Target, a VRR-NUC domain-containing protein from an uncultured Caudovirales phage: MVPVPTSYQAKSDYLQNNLLILRMRESQIQSQIIHWLEKEGWLVVKIIQTNKNGWPDLQIHKLGVTIFIEVKSENGIVSELQRYRHKQLTEAGFFVFITKSLKELQHEFITISEKLRQQRLVGNLN

Starting binder, a 119-residue nanobody (VHH): EVQLVESGGGVVQPGGSLRLSCAASGSSYDVLYTAWYRQAPGKQRELVALINTGGSTLSADSVKGRFTISRVNAKDTVYLQMNSLRPEDTALYYCYMKTTVSSGSKKYWGQGTLVTVSS

Modelled complex:
Amino acid sequence: MVPVPTSYQAKSDYLQNNLLILRMRESQIQSQIIHWLEKEGWLVVKIIQTNKNGWPDLQIHKLGVTIFIEVKSENGIVSELQRYRHKQLTEAGFFVFITKSLKELQHEFITISEKLRQQRLVGNLN
Amino acid sequence: EVQLVESGGGVVQPGGSLRLSCAASGSSYDVLYTAWYRQAPGKQRELVALINTGGSTLSADSVKGRFTISRVNAKDTVYLQMNSLRPEDTALYYCYMKTTVSSGSKKYWGQGTLVTVSS
């Protein structure tokens, strides 16, 4: 049960503090993911700003493969614009992952990372 | 909501071929990728191959060169062409789809189609 603030000033402070907590948790999840991906040998680029709104948070590169990762907190929302960007990227042939935790990403990603190492997907071009 | 229906499983001799189909139906959805997984008795479910709407694919090393995942443009259907089948390919094959939704992503599993490779 979520507590309800009892005054106008308390309601304003409550909302602001909850927004800060949400942003801090997502940032913490993102940092954990970046550290792990770097330890796994990926070149990780955190996207701060682009000319295209809704762009995924992370681009990662390894052996000529680029993957996009959208990081959300447990209660985070994927906006309509983010969904549109994900569609554009997948139609362009890139894999996009959306994750709410390091563990969730690790589960999906370990299998794929193993396949990339073994297949040498882009190395077949030379 | 998305429903996935697999078809094309059956019994074949070693060296034979099968083509699995996965038809997706349901409300509006934005697909991140579609995949085939398989589960042999007593084993964990494992990824076989995946494909996205742009046609990029990845496949497991154990099926490389023998299995090909593909899709048709209108994109309600994804296929797994299985050639040079071996007894160890015997498994229940599941279609899997991951979509983007406002709350993050959703995972959909089909009911599975059985492939048996025996002499």

The site on the target centred on a hydrophobic strand running from Phe95 to Ile98. It also took in a helix bearing Arg83, His86 and Thr90, the turn at Gly93 and Phe94, a second helix spanning Glu104 to Gln119, and a loop at Val78. In the starting nanobody, CDR1 lay against the strand, CDR2 covered the turn and reached the second helix, and CDR3 contacted target Val78, Arg83, Ile98, Lys100 and Glu108. Residues were numbered sequentially along each chain, not by an antibody scheme. All structures and effects on binding were computed estimates, and none was measured.

The first design, Gly104Asp in CDR3, seemed not to matter for predicted binding. The glycine had only grazed target Val78, Ile98 and Lys100, and the aspartate made no persistent contact. Binder Leu58, Asp61 and Lys98 lost some packing at no evident cost. The starting sequence remained the working design.

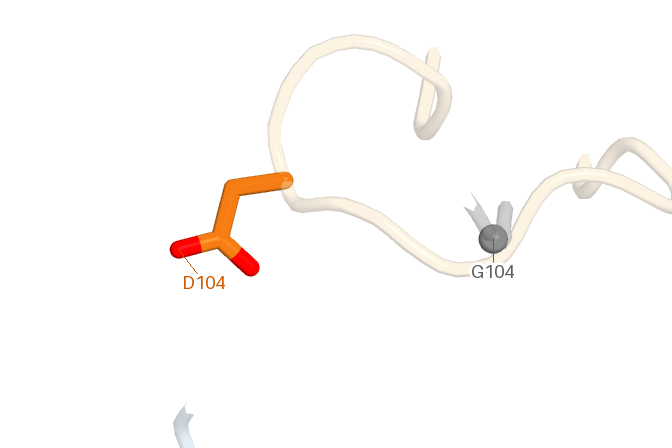
Gly104Asp, with the old binder laid onto the new pose, the old side chain gray and the new one orange; target residues, blue in close-ups, were too distant to be drawn. These views use one predicted model apiece and draw its polar contacts as dashes; the text follows the consensus of the predictions, so the two can differ.

Asp30Glu in CDR1 essentially left modelled binding as it was. The aspartate had formed a salt bridge with target Arg83, and the longer glutamate kept that bridge while also lying against the arginine. Either acid apparently served, and the edit was not kept.

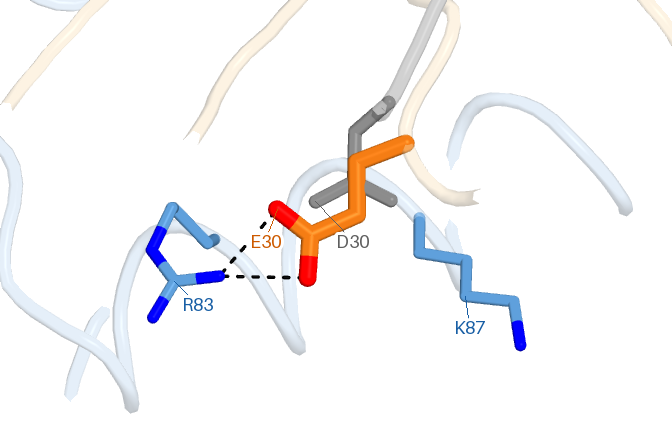
Asp30Glu with target Arg83 and Lys87.

The affinity of the Lys98Arg variant was estimated to be higher than that of the working design. In CDR3, the lysine had rested against target Glu108 and formed a salt bridge with it. The arginine bridged both Glu104 and Glu108 and hydrogen-bonded to the backbone of target Ile98. Its broad guanidinium group probably suited two acids lying one helical turn apart better than a single amino group did. This variant became the working design.

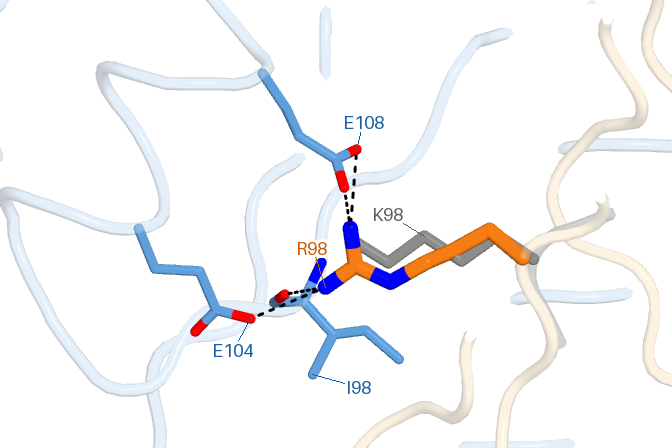
Lys98Arg with target Ile98, Glu104 and Glu108.

Tyr29Phe appeared to make no difference to computed binding. Neither ring at this CDR1 position held a stable contact with the target, so the deleted hydroxyl presumably had no role at the interface. Although binder Tyr96 gained packing against target Glu108, the working design was unchanged.

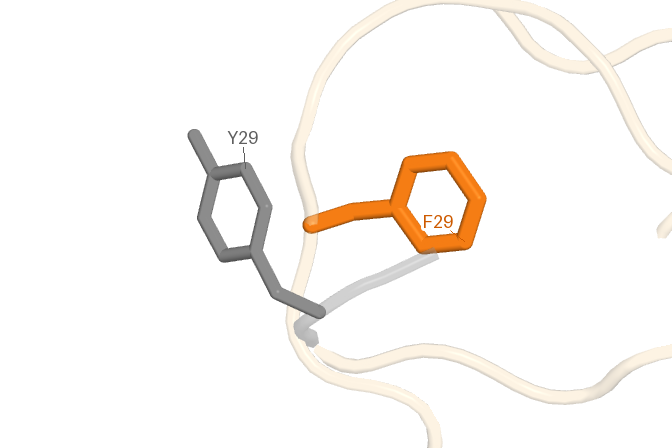
Tyr29Phe, with the old binder laid onto the new pose and no target residue near enough to be drawn.

Thr100Leu in CDR3 left predicted binding about where it stood. The threonine had touched target Arg83 and Ile98, whereas the leucine touched Arg83 and His86. Elsewhere, binder Asp30 gained a salt bridge to target Lys87, while binder Thr53 lost a hydrogen bond to target Thr90 and binder Leu58 lost packing on the second helix. The gains and losses may have cancelled, and Thr100 was retained.

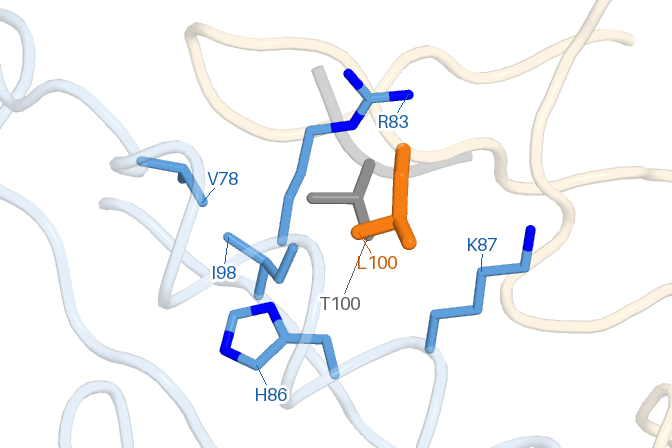
Thr100Leu with target Val78, Arg83, His86, Lys87 and Ile98.

For Leu58Asp, the estimated affinity was far below that of the working design. This CDR2 leucine had lain against target Ile112 and Lys115. The variant could not be placed on the target with confidence, so its contacts could not be read. A short, charged side chain was probably a poor partner for the aliphatic surface of the helix. The edit was discarded.

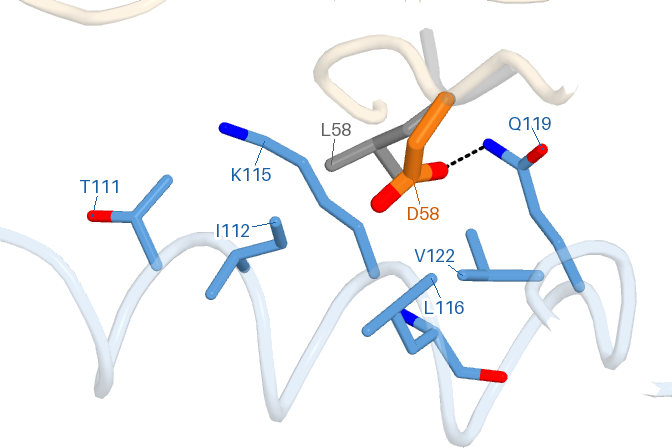
Leu58Asp with target Thr111, Ile112, Lys115, Leu116, Gln119 and Val122.

Ser56Arg in CDR2 seemed to help predicted binding greatly. The serine had hydrogen-bonded to the backbone of target Gly93 and touched Gly93 and Phe95. The arginine gave up that bond but kept the packing, extended it to target Leu116, and hydrogen-bonded to target Gln119. Its length plausibly let it cover nonpolar surface while delivering a polar tip to the second helix. Binder Tyr33 and Tyr96 also gained packing on target Ile112 and Glu108, respectively, although binder Arg98 lost its bond to the target backbone. The working design now carried Lys98Arg+Ser56Arg.

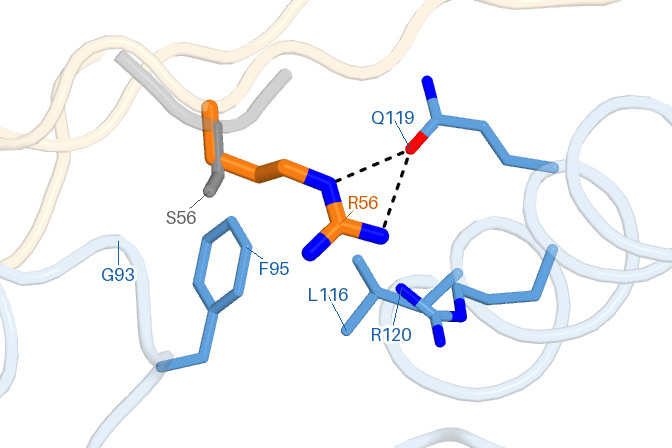
Ser56Arg with target Gly93, Phe95, Leu116, Gln119 and Arg120.

What Leu32Phe did was sharply reduce modelled binding. The CDR1 leucine had rested on target Ile98, and the phenylalanine reached His86 and Thr90 as well. Binder Arg98 regained its backbone bond, but Asn52, Arg56 and Leu58 in CDR2 each lost packing. The larger ring may have made its new contacts at the expense of the fit of that loop. Leu32 stayed.

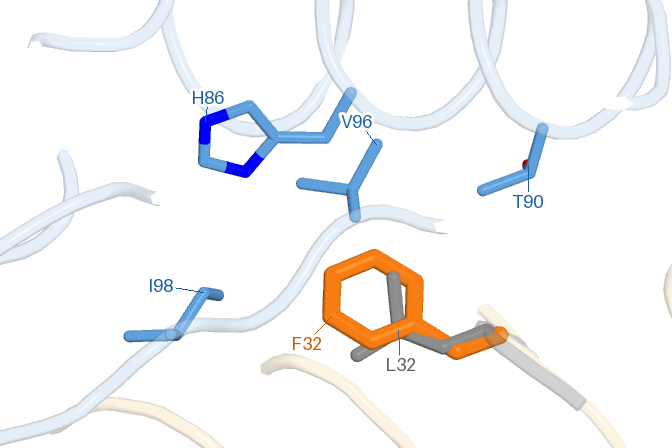
Leu32Phe with target His86, Thr90, Val96 and Ile98.

The Leu58Thr variant was estimated to have much lower affinity than the working design, in which the leucine contacted target Phe95, Ile112, Lys115 and Leu116. The threonine kept only the last two, adding hydrogen bonds to the Lys115 backbone and to target Gln119, while binder Arg56 lost its own bond to Gln119. Together with Leu58Asp, this suggested that polar groups could not replace hydrophobic coverage here. The edit was dropped.

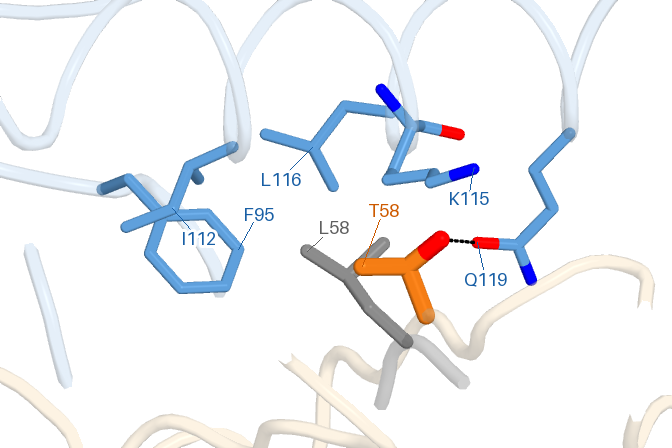
Leu58Thr with target Phe95, Ile112, Lys115, Leu116 and Gln119.

Leu50Glu appeared to hurt computed binding severely. The CDR2 leucine had sat against target Phe95 and Ile112, and no reliable arrangement of the complex emerged with glutamate in its place. The likely cause was the cost of burying a carboxylate against nonpolar side chains. Leu50 was kept.

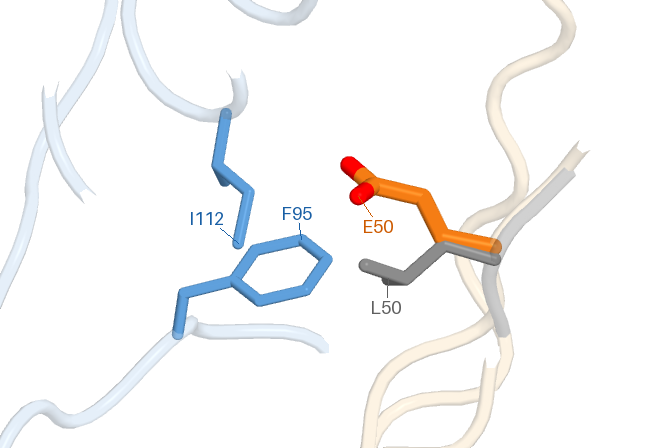
Leu50Glu, with the variant laid onto the earlier design's pose, beside target Phe95 and Ile112.

The effect of Asn52Leu in CDR2 was a large reduction in predicted binding. The asparagine had hydrogen-bonded to the backbone of target Gly93 and Phe94 while touching Gly93 and Phe95. The leucine lay against all three but could not form those bonds. Binder Arg56 picked up a bond to the Gly93 backbone, yet binder Thr53 lost its bonds to the target's Thr90 side chain and Glu91 backbone. The amide probably both satisfied the turn and positioned its neighbour, and Asn52 remained.

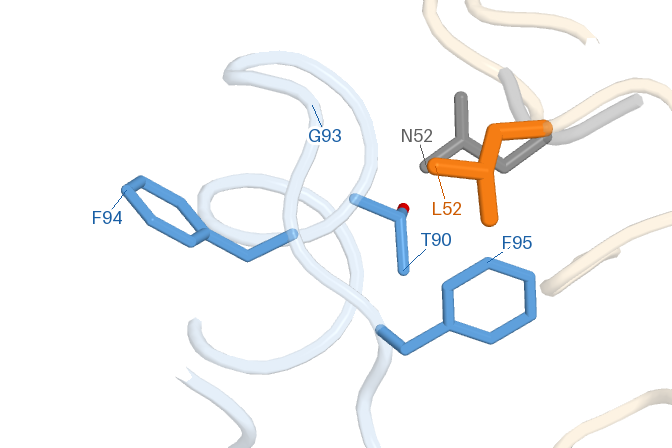
Asn52Leu with target Thr90, Gly93, Phe94 and Phe95.

The expected affinity of Ser105Val fell far short of that of the working design. The CDR3 serine had only brushed target Ile98. The valine packed against target Val78 and Ile98, while binder Thr100 lost its contact with Ile98. Crowding within the loop was possible, but the contacts did not explain so large a loss. The edit was not adopted.

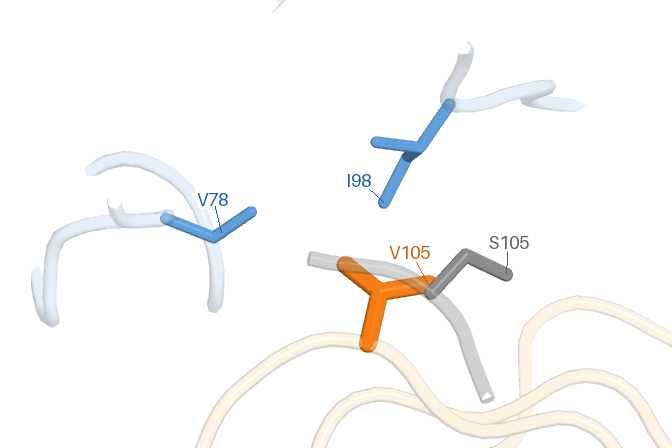
Ser105Val with target Val78 and Ile98.

Ser59Gln in CDR2 seemed to have no bearing on modelled binding. Both side chains made only marginal contact with target Lys115, and no other contact changed, as would fit a position at the rim of the interface. The working design kept its serine.

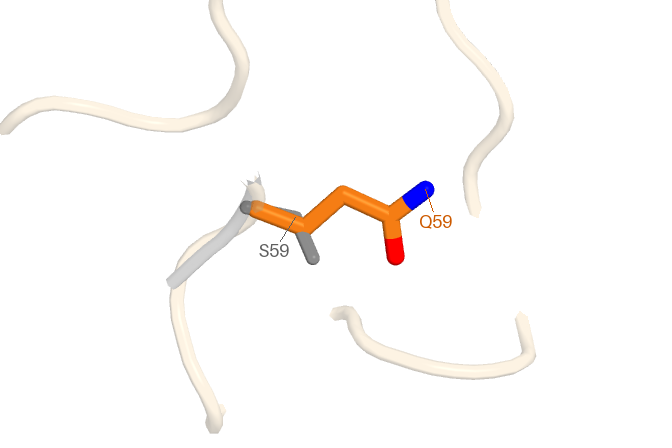
Ser59Gln, with no target residue close enough to be drawn.

What Thr100Tyr did was greatly weaken predicted binding. In the working design, the threonine touched target Val78, Arg83 and Ile98. The tyrosine exchanged Ile98 for packing and a hydrogen bond with target His86, and the nanobody shifted on the target. Despite some new contacts, binder Tyr33 came away from target Phe95 and Ile112, and binder Leu50 from Ile112. Since leucine had been tolerated here in an earlier background, the aromatic ring was probably too large. Thr100 was again retained.

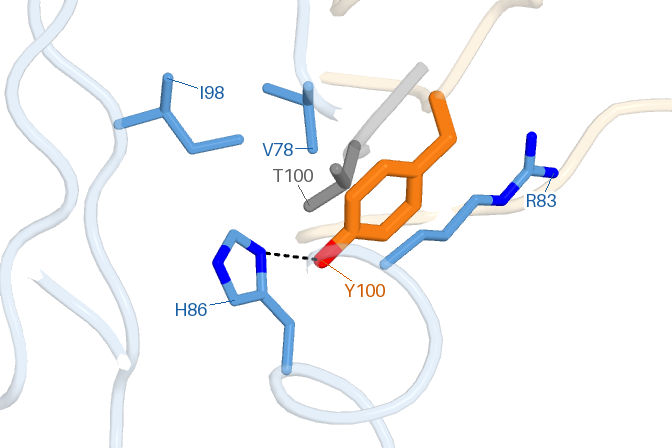
Thr100Tyr with target Val78, Arg83, His86 and Ile98.

The affinity of the Ser105Tyr variant was computed to be much lower than that of the working design. Where the serine had scarcely met target Ile98, the tyrosine lay against both Val78 and Ile98. Among other changes, binder Thr100 lost target Ile98, and binder Ser102 lost its backbone pairing with target Val78. Valine and tyrosine had thus both added packing and fared poorly, suggesting that CDR3 needed a small or compact polar residue here. The edit was set aside.

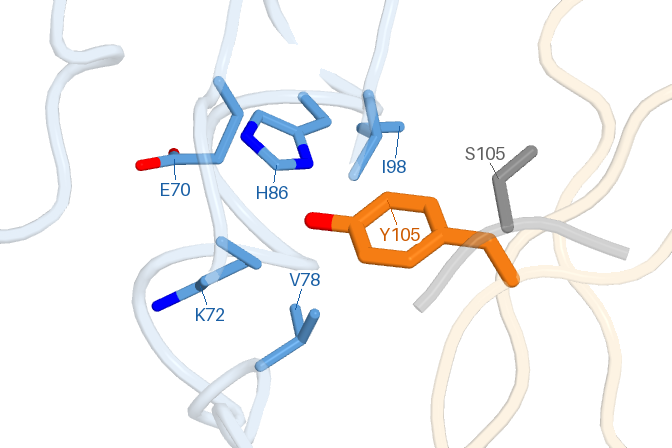
Ser105Tyr with target Glu70, Lys72, Val78, His86 and Ile98.

Asn52Met appeared to damage predicted binding heavily. Like leucine, the methionine covered target Gly93, Phe94 and Phe95 without the asparagine's bonds to the backbone. Binder Thr53 lost the same bonds as before, and binder Leu32 lost target Ile98; gains at binder Arg56, Leu58 and Arg98 did not compensate. That a flexible nonpolar chain also fared poorly pointed to missing hydrogen bonds more than to shape. The edit was not carried forward.

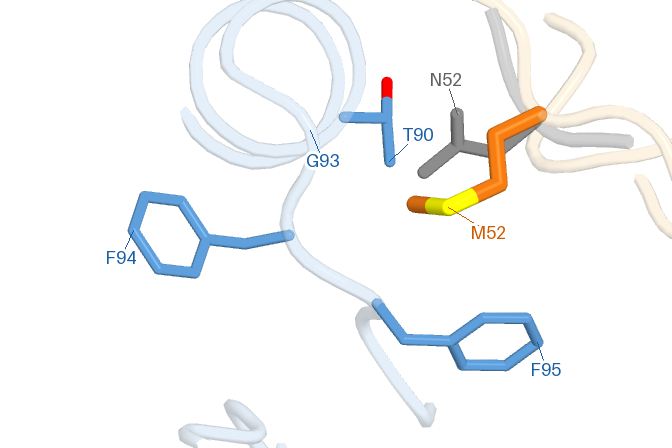
Asn52Met with target Thr90, Gly93, Phe94 and Phe95.

The best design overall was Lys98Arg+Ser56Arg, which had a confidently modelled interface and was predicted to bind far better than the starting nanobody.

Final sequence: EVQLVESGGGVVQPGGSLRLSCAASGSSYDVLYTAWYRQAPGKQRELVALINTGGRTLSADSVKGRFTISRVNAKDTVYLQMNSLRPEDTALYYCYMRTTVSSGSKKYWGQGTLVTVSS

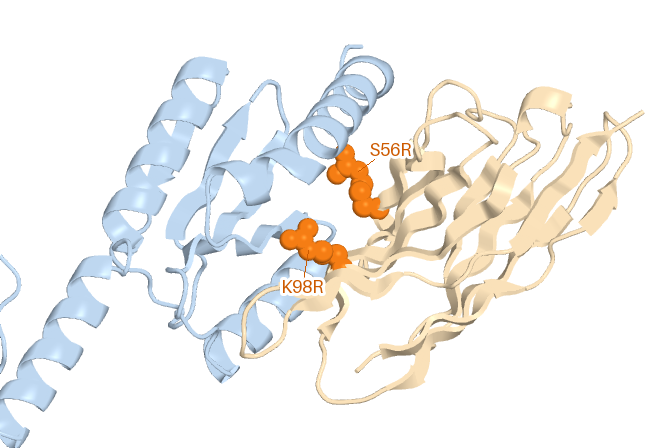
The whole final complex, with the target pale blue, the binder pale orange, and the binder's Arg56 and Arg98 side chains as orange spheres.

Against this target, the predictions favored a hydrophobic centre bordered by specific polar contacts. Binder Tyr33, Leu50 and Leu58 covered target Phe95 and Ile112, while binder Asn52, Thr53 and Gly54 hydrogen-bonded to the target backbone between Thr90 and Phe94. Arginine was preferred at binder position 56, where it reached target Leu116 and Gln119, and at position 98, where it paired with target Glu104 and Glu108. Either acid at binder position 30 suited target Arg83, and the edits at peripheral positions 29, 59 and 104 mattered little.

The predictions disfavored an acid at binder position 50, acidic or small polar residues at 58, nonpolar replacements for Asn52, aromatic rings at 32 or 100, and larger, more hydrophobic residues at 105. Extra local packing tended to lower predicted binding when it came at the cost of the backbone hydrogen bonds or the hydrophobic centre.